# A nanobody against a Lactobacillaceae cadherin domain-containing protein

A phenylalanine in a loop near the N-terminus of the target, a cadherin domain-containing protein from Lactobacillaceae, lay amid side chains from the framework and all three complementarity-determining regions (CDRs) of a 120-residue nanobody. All structures and binding effects described here were computed, not measured, and may be mistaken.

Target sequence: MEINDFLTIDKLGNSFLAVKGYSENKNRDSGELESYSLEISIQDEKSPFYFDLITVKVKNLNPTVAVESLKNSKTTPVKLANLQMGQFNGRIWINCTDVLPVPTSK

Starting nanobody: QVQLQESGGGLVQAGGSLRLSCAASGRISSSFFLAWFRQTPGKEREFVAAIKLRNGHTLYADSVKGRLTISRGNAKNTVSLQMNVLKPDDTAVYYCAALRISGDTFSDYWGQGTQVTVSS

Here is the predicted structure of the unmutated complex.
């Protein structure tokens, strides 16, 4: 079953929580860091996926929301730049090019 | 796992109505959607509508908006597809599905399908 017949990026909404810090994705053979991942809770109440968890791969080794800044956080609002999705071998993939801060009120 | 049973298909004249039903059993939870897909011979299966069991949020394919309505049934883990103003193009096998996304995993379970035939 093709996921893009059912799920498109616009249906996720624009409100995201990182529910823990970054996970490292390393090359199995060399051990070199290839990317990061975040577990994201969908927070847009208008989304059919509200409150679901998705895994987003971050294709940026120096994301704007720093890896270190999330290590001790339980949850953190974030924006996800250039969010894209697809399917490979029955698994979904969701990626972004950067993780951005959500402005807070002063 | 999840088992799905469709009912309510049949032959109907163009402009008419049908109501399809689906009952889900097994290891189903509120994190699932129950959904309808349809397939005509020689084409890929097409999404029709889905409803989230947790909160009743609905999704519709653009081609069916305003004519087809998905709703949760009175019995637990059941859904209906109300099909109004049917067109010959709506002729297909309609499949019930149970769908969930969690992390990077997409789970799908399917019924056997029910035939809907709309005569001109």

Numbering runs sequentially along each chain and follows no antibody scheme. That phenylalanine, target Phe6, touched nanobody Phe33, Phe47, Ala50, Leu59, Leu99 and Phe106. Nearby, CDR2 formed salt bridges with target Asp52, and CDR3 paired its backbone with a target strand. At each step, a script made replacements in the parent, the best nanobody so far.

## Step 1: D104S

D104S in CDR3 was predicted to leave binding essentially unchanged, so the parent stayed. Asp104 had formed a salt bridge with target Arg91, whereas serine only grazed target Thr55 and Ile92. The charge pair apparently contributed little.

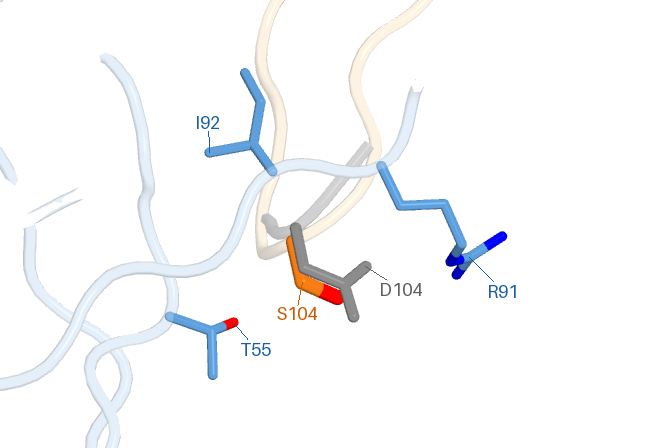
D104S beside target Thr55, Arg91 and Ile92, with the old side chain gray, the new one orange and target residues blue. Here and below, any dashes link polar atoms that lie close in one sampled model; only those that persist from model to model count as bonds in the text.

## Step 2: D104S and F106L

Together, D104S and F106L were predicted to strengthen binding, and this design became the parent. Ser104 traded the salt bridge for a backbone hydrogen bond with target Ile92. Phe106 had touched target Met1, Ile3 and Phe6; leucine kept only Met1, while nanobody Ile101 gained target Leu7. Since D104S alone was neutral, the smaller leucine probably mattered, perhaps by letting CDR3 settle, though it may have needed the serine.

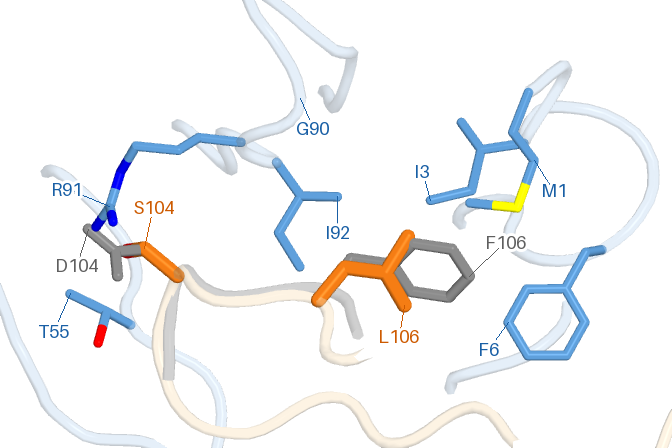
F106L and D104S near target Met1, Ile3, Phe6, Arg91 and Ile92.

## Step 3: S104D and L106Y

The pair S104D and L106Y was predicted to weaken binding and was discarded. Asp104 regained target Arg91 but lost the backbone bond to Ile92, and Tyr106 lay against target Ile3 and Ile92 instead of Met1. An aromatic ring may suit this position less than leucine, but the two effects were not separated.

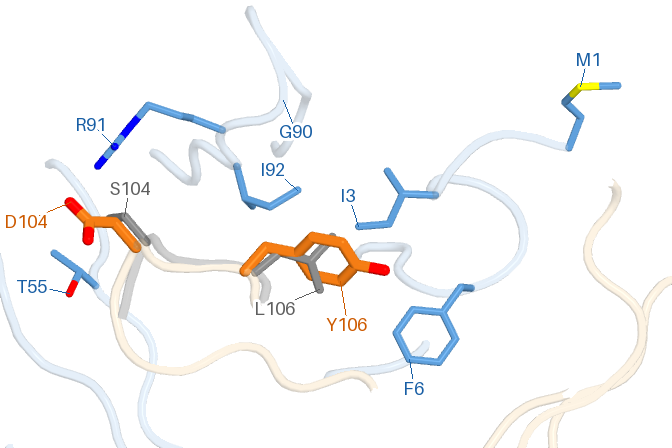
L106Y and S104D near target Met1, Ile3, Arg91 and Ile92.

## Step 4: I101L

I101L in CDR3 was predicted to be harmless but was not adopted. Leucine kept isoleucine's contacts with target Leu7 and Phe49 and added Ile54. This hydrophobic patch seemed to accept either branching pattern.

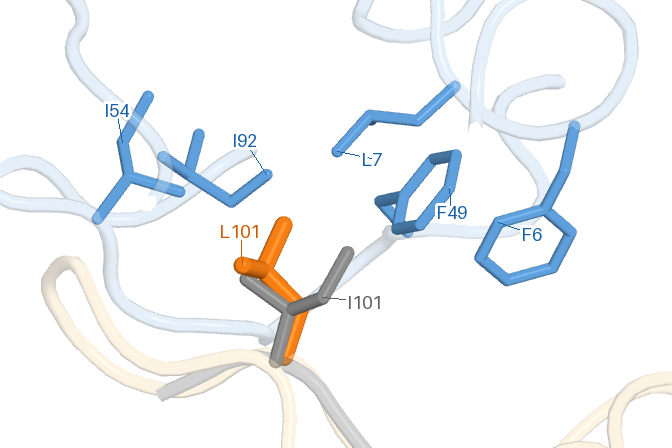
I101L among target Leu7, Phe49 and Ile54.

## Step 5: L59M

Predicted binding hardly moved with L59M in CDR2, and leucine stayed. Both side chains rested against target Phe6, Lys11 and Pro48, so the flexible methionine apparently supplied an equivalent nonpolar surface.

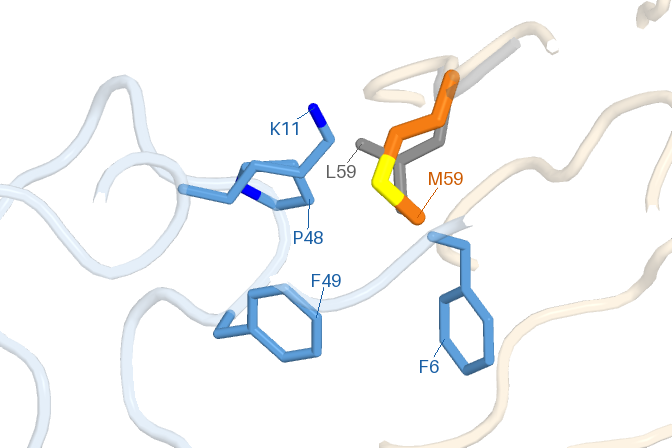
L59M against target Phe6, Lys11 and Pro48.

## Step 6: R54D

R54D in CDR2 was predicted to diminish binding and was rejected. Arg54 had formed a salt bridge with target Asp52 and a hydrogen bond to the backbone of target Tyr50. Aspartate made no lasting contact, and nanobody His57 lost bonds to the backbone of target Lys46 and Ser47. A short acid probably lacked both the reach and the charge to engage Asp52.

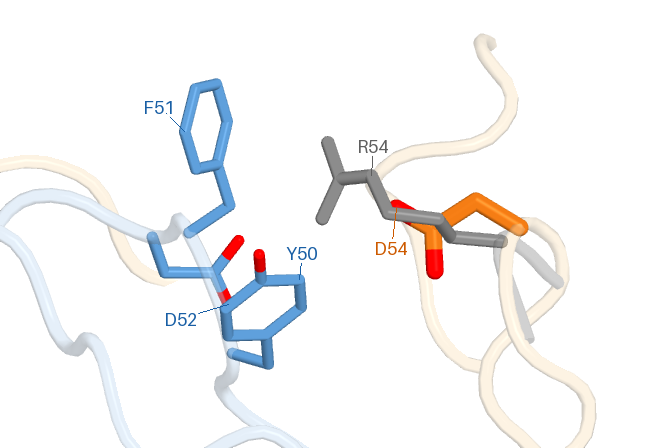
R54D near target Tyr50, Phe51 and Asp52.

## Step 7: K52H and H57N

Combining K52H and H57N in CDR2 was predicted to be harmful, so neither was kept. Lys52 had bonded to the backbone of target Pro48 and paired with target Asp52; histidine offered only a hydrogen bond to Asp52. Asn57 still bonded to the target backbone and touched Pro48, but lacked His57's packing against Lys46 and Ser47. Either replacement could have been responsible.

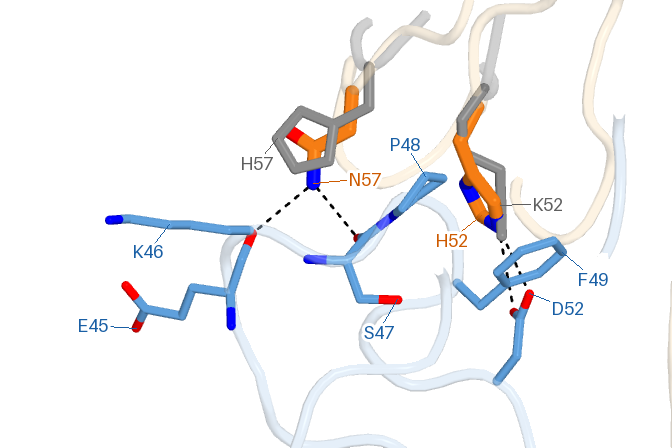
H57N and K52H along target Glu45 to Phe49 and Asp52.

## Step 8: N55F

N55F in CDR2 was predicted to boost binding, giving a new parent. Asparagine had only brushed target Ser47 and Tyr50, whereas phenylalanine lay against Tyr50. Contact between the aromatic side chains probably outweighed the loss of a hydrogen bond from nanobody His57 to the backbone of target Lys46.

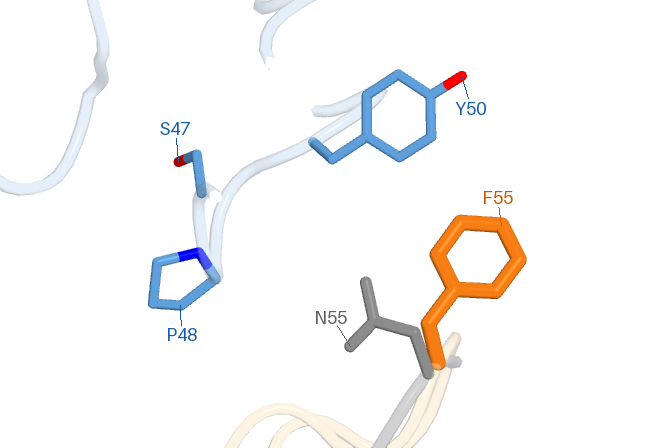
N55F beside target Ser47, Pro48 and Tyr50.

## Step 9: K52A and I101L

K52A with I101L was predicted to make little difference, and the parent stood. Alanine gave up lysine's bonds to target Pro48 and Asp52, while Leu101 exchanged target Ile92 for Ile54. The lysine thus looked dispensable, perhaps because nanobody Arg54 also engaged Asp52. The loss in step 7 may therefore have come from introducing histidine or from replacing His57.

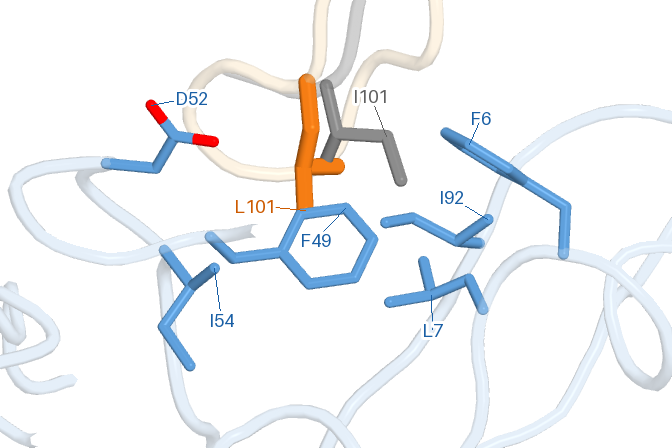
I101L near target Leu7, Phe49, Ile54 and Ile92.

## Step 10: R54S and F55V

Weaker binding was predicted for R54S with F55V, and both were dropped. Arg54 had engaged target Tyr50, Phe51 and Asp52, and Phe55 had covered Tyr50. Neither serine nor valine held a stable contact, probably because both were too short. Their separate costs were not resolved.

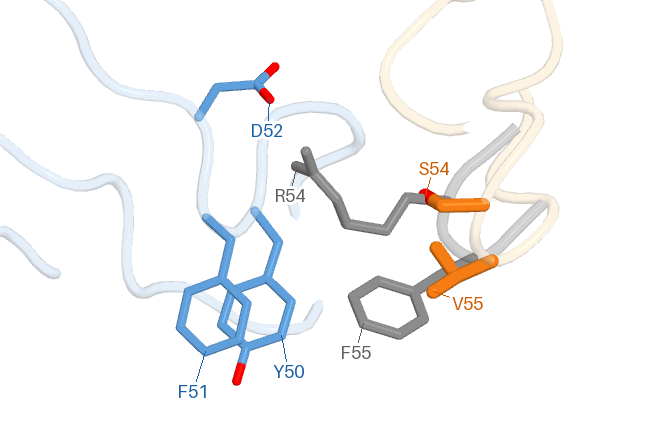
R54S and F55V facing target Tyr50, Phe51 and Asp52.

## Step 11: I101L

On its own in the newer parent, I101L was again predicted to be harmless and was not retained. Leucine kept target Leu7 and Phe49 and swapped Ile92 for Ile54, apparently an even trade. This made it unlikely that leucine had masked a cost of K52A in step 9.

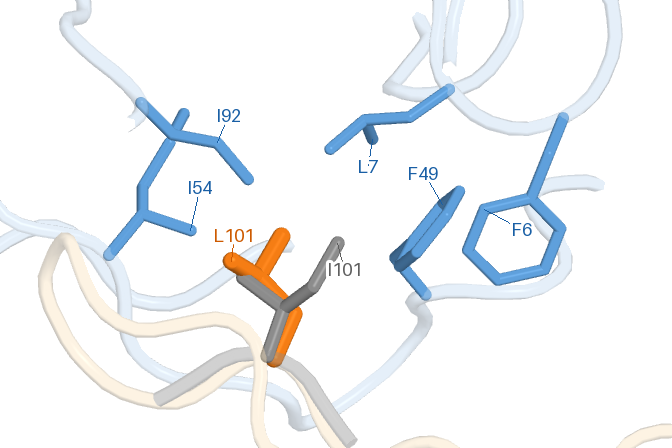
I101L among target Leu7, Phe49, Ile54 and Ile92.

## Step 12: F33W

F33W in CDR1 was predicted to weaken binding, so phenylalanine remained. Both rings touched target Phe6, Pro48 and Phe49. With tryptophan, however, nanobody Lys52 and Arg54 lost their hydrogen bonds to the target backbone, and His57 lost its packing against target Lys46. The larger ring may have displaced CDR2.

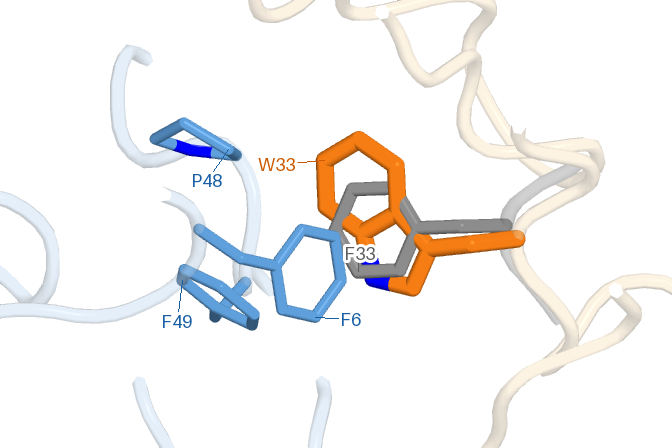
F33W against target Phe6, Pro48 and Phe49.

## Step 13: T105Q

No appreciable change in binding was predicted for T105Q in CDR3, which was set aside. Threonine had skimmed target Arg91 and Ile92, while the longer glutamine hydrogen-bonded to Arg91. As in step 1, a polar contact with this arginine seemed worth little, possibly because water competed for it.

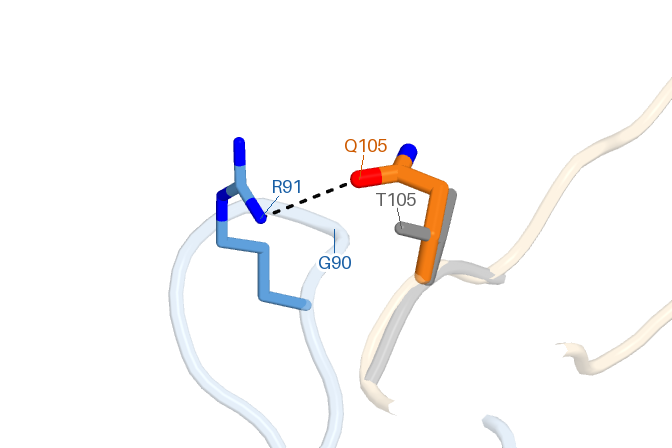
T105Q beside target Gly90 and Arg91.

## Step 14: F33Y and F55N

F33Y with F55N was predicted to be strongly harmful and was rejected. Tyr33 still touched target Phe6 and Phe49 but now hydrogen-bonded to target Asp52 and the Pro48 backbone. Nanobody Lys52 lost its bond to Pro48, and Arg54 lost both its Tyr50 bond and its salt bridge. Asn55 scarcely reached target Tyr50, undoing step 8, so the loss could not be assigned to tyrosine alone.

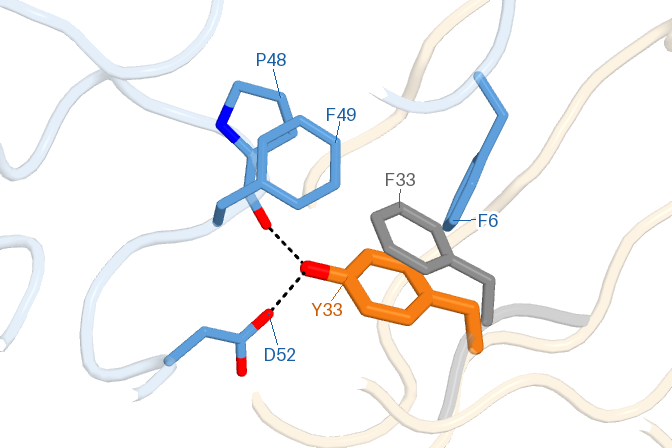
F33Y near target Phe6, Pro48, Phe49 and Asp52.

## Step 15: F33R

F33R was predicted to diminish binding greatly, and the parent was kept. Arginine retained contact with target Phe6 and Phe49, bonded to the Pro48 backbone and formed a salt bridge with Asp52. Nanobody Lys52 and Arg54 lost the same bonds as in step 14. All three substitutes for Phe33 had disturbed CDR2, suggesting that extra bulk or polar groups here interfered with its grip.

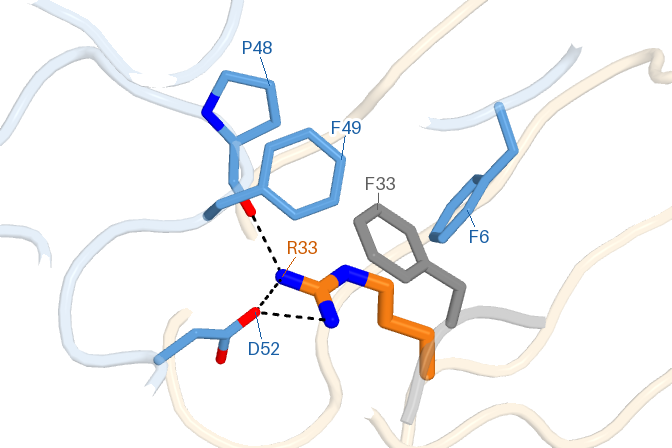
F33R near target Phe6, Pro48, Phe49 and Asp52.

## Step 16: S102D

S102D in CDR3 was predicted to be neutral and was not carried forward. Serine and aspartate each made only glancing contact with target Leu53, so the added charge seemingly had little to act on.

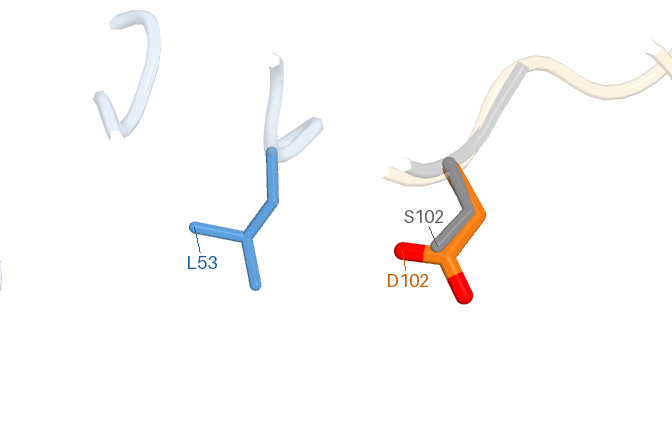
S102D next to target Leu53.

## Step 17: L99P and S104G

The CDR3 replacements L99P and S104G were together predicted to weaken binding and were discarded. Pro99 kept leucine's contact with target Phe6 and added Met1, and Gly104 preserved the backbone bond to target Ile92. Nanobody Gly103, however, lost its backbone bond to target Thr55. Rigid proline, flexible glycine or both may have altered the loop's shape.

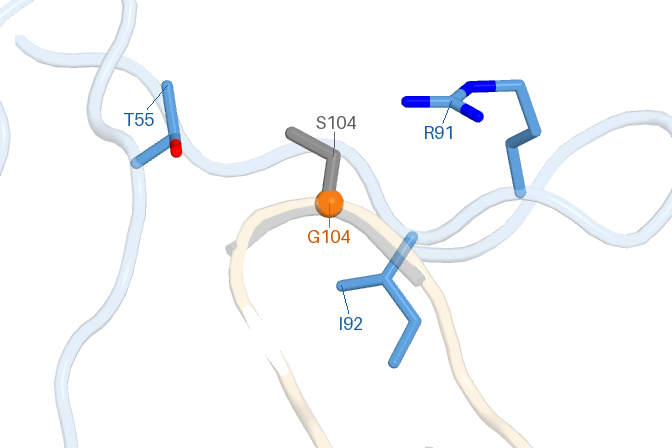
S104G near target Thr55, Arg91 and Ile92.

## Step 18: K52A and D108E

Predicted binding held steady with K52A and D108E, leaving the parent in place. Alanine again surrendered the bonds to target Pro48 and Asp52, and in CDR3, Glu108 just grazed target Met1, as aspartate had. The result supported the inference that Lys52 was dispensable.

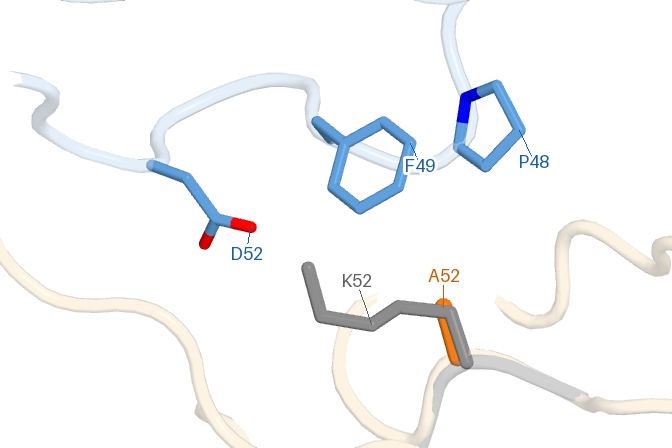
K52A near target Pro48, Phe49 and Asp52.

## The best design

The best design was that of step 8, carrying N55F, D104S and F106L. It was predicted to bind more strongly than the starting nanobody, with moderate confidence in the modelled interface.

Final nanobody: QVQLQESGGGLVQAGGSLRLSCAASGRISSSFFLAWFRQTPGKEREFVAAIKLRFGHTLYADSVKGRLTISRGNAKNTVSLQMNVLKPDDTAVYYCAALRISGSTLSDYWGQGTQVTVSS

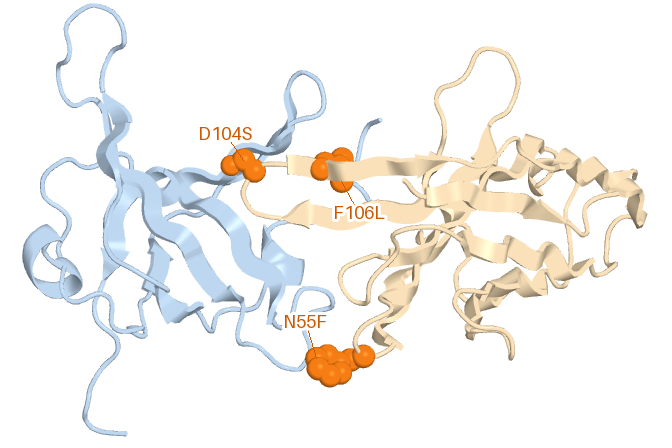
The whole final complex, with the target pale blue, the nanobody pale orange and side chains that differ from the start shown as orange spheres.

## What this target wants from a binder

The predictions favored a nonpolar center over target Phe6, Pro48 and Phe49, with phenylalanine at nanobody position 33. Around it, leucine or methionine served at 59, and isoleucine or leucine at 101. Framework Phe37, Phe47 and Trp110 covered the target's N-terminal residues but were never varied.

In CDR2, the predictions favored arginine at 54 for target Asp52 and an aromatic ring at 55 for target Tyr50. His57 held the neighboring target loop, though its value was never isolated. In CDR3, they favored leucine at 106 together with serine at 104, and intact backbone pairing with target Leu53, Thr55 and Ile92.

The changes to avoid were larger or more polar side chains at 33, short ones at 54 and 55, and the combination of proline at 99 with glycine at 104. Polar contacts with target Arg91 and the salt bridge from nanobody Lys52 added little to predicted binding, so a new bond was worth judging by what it displaced.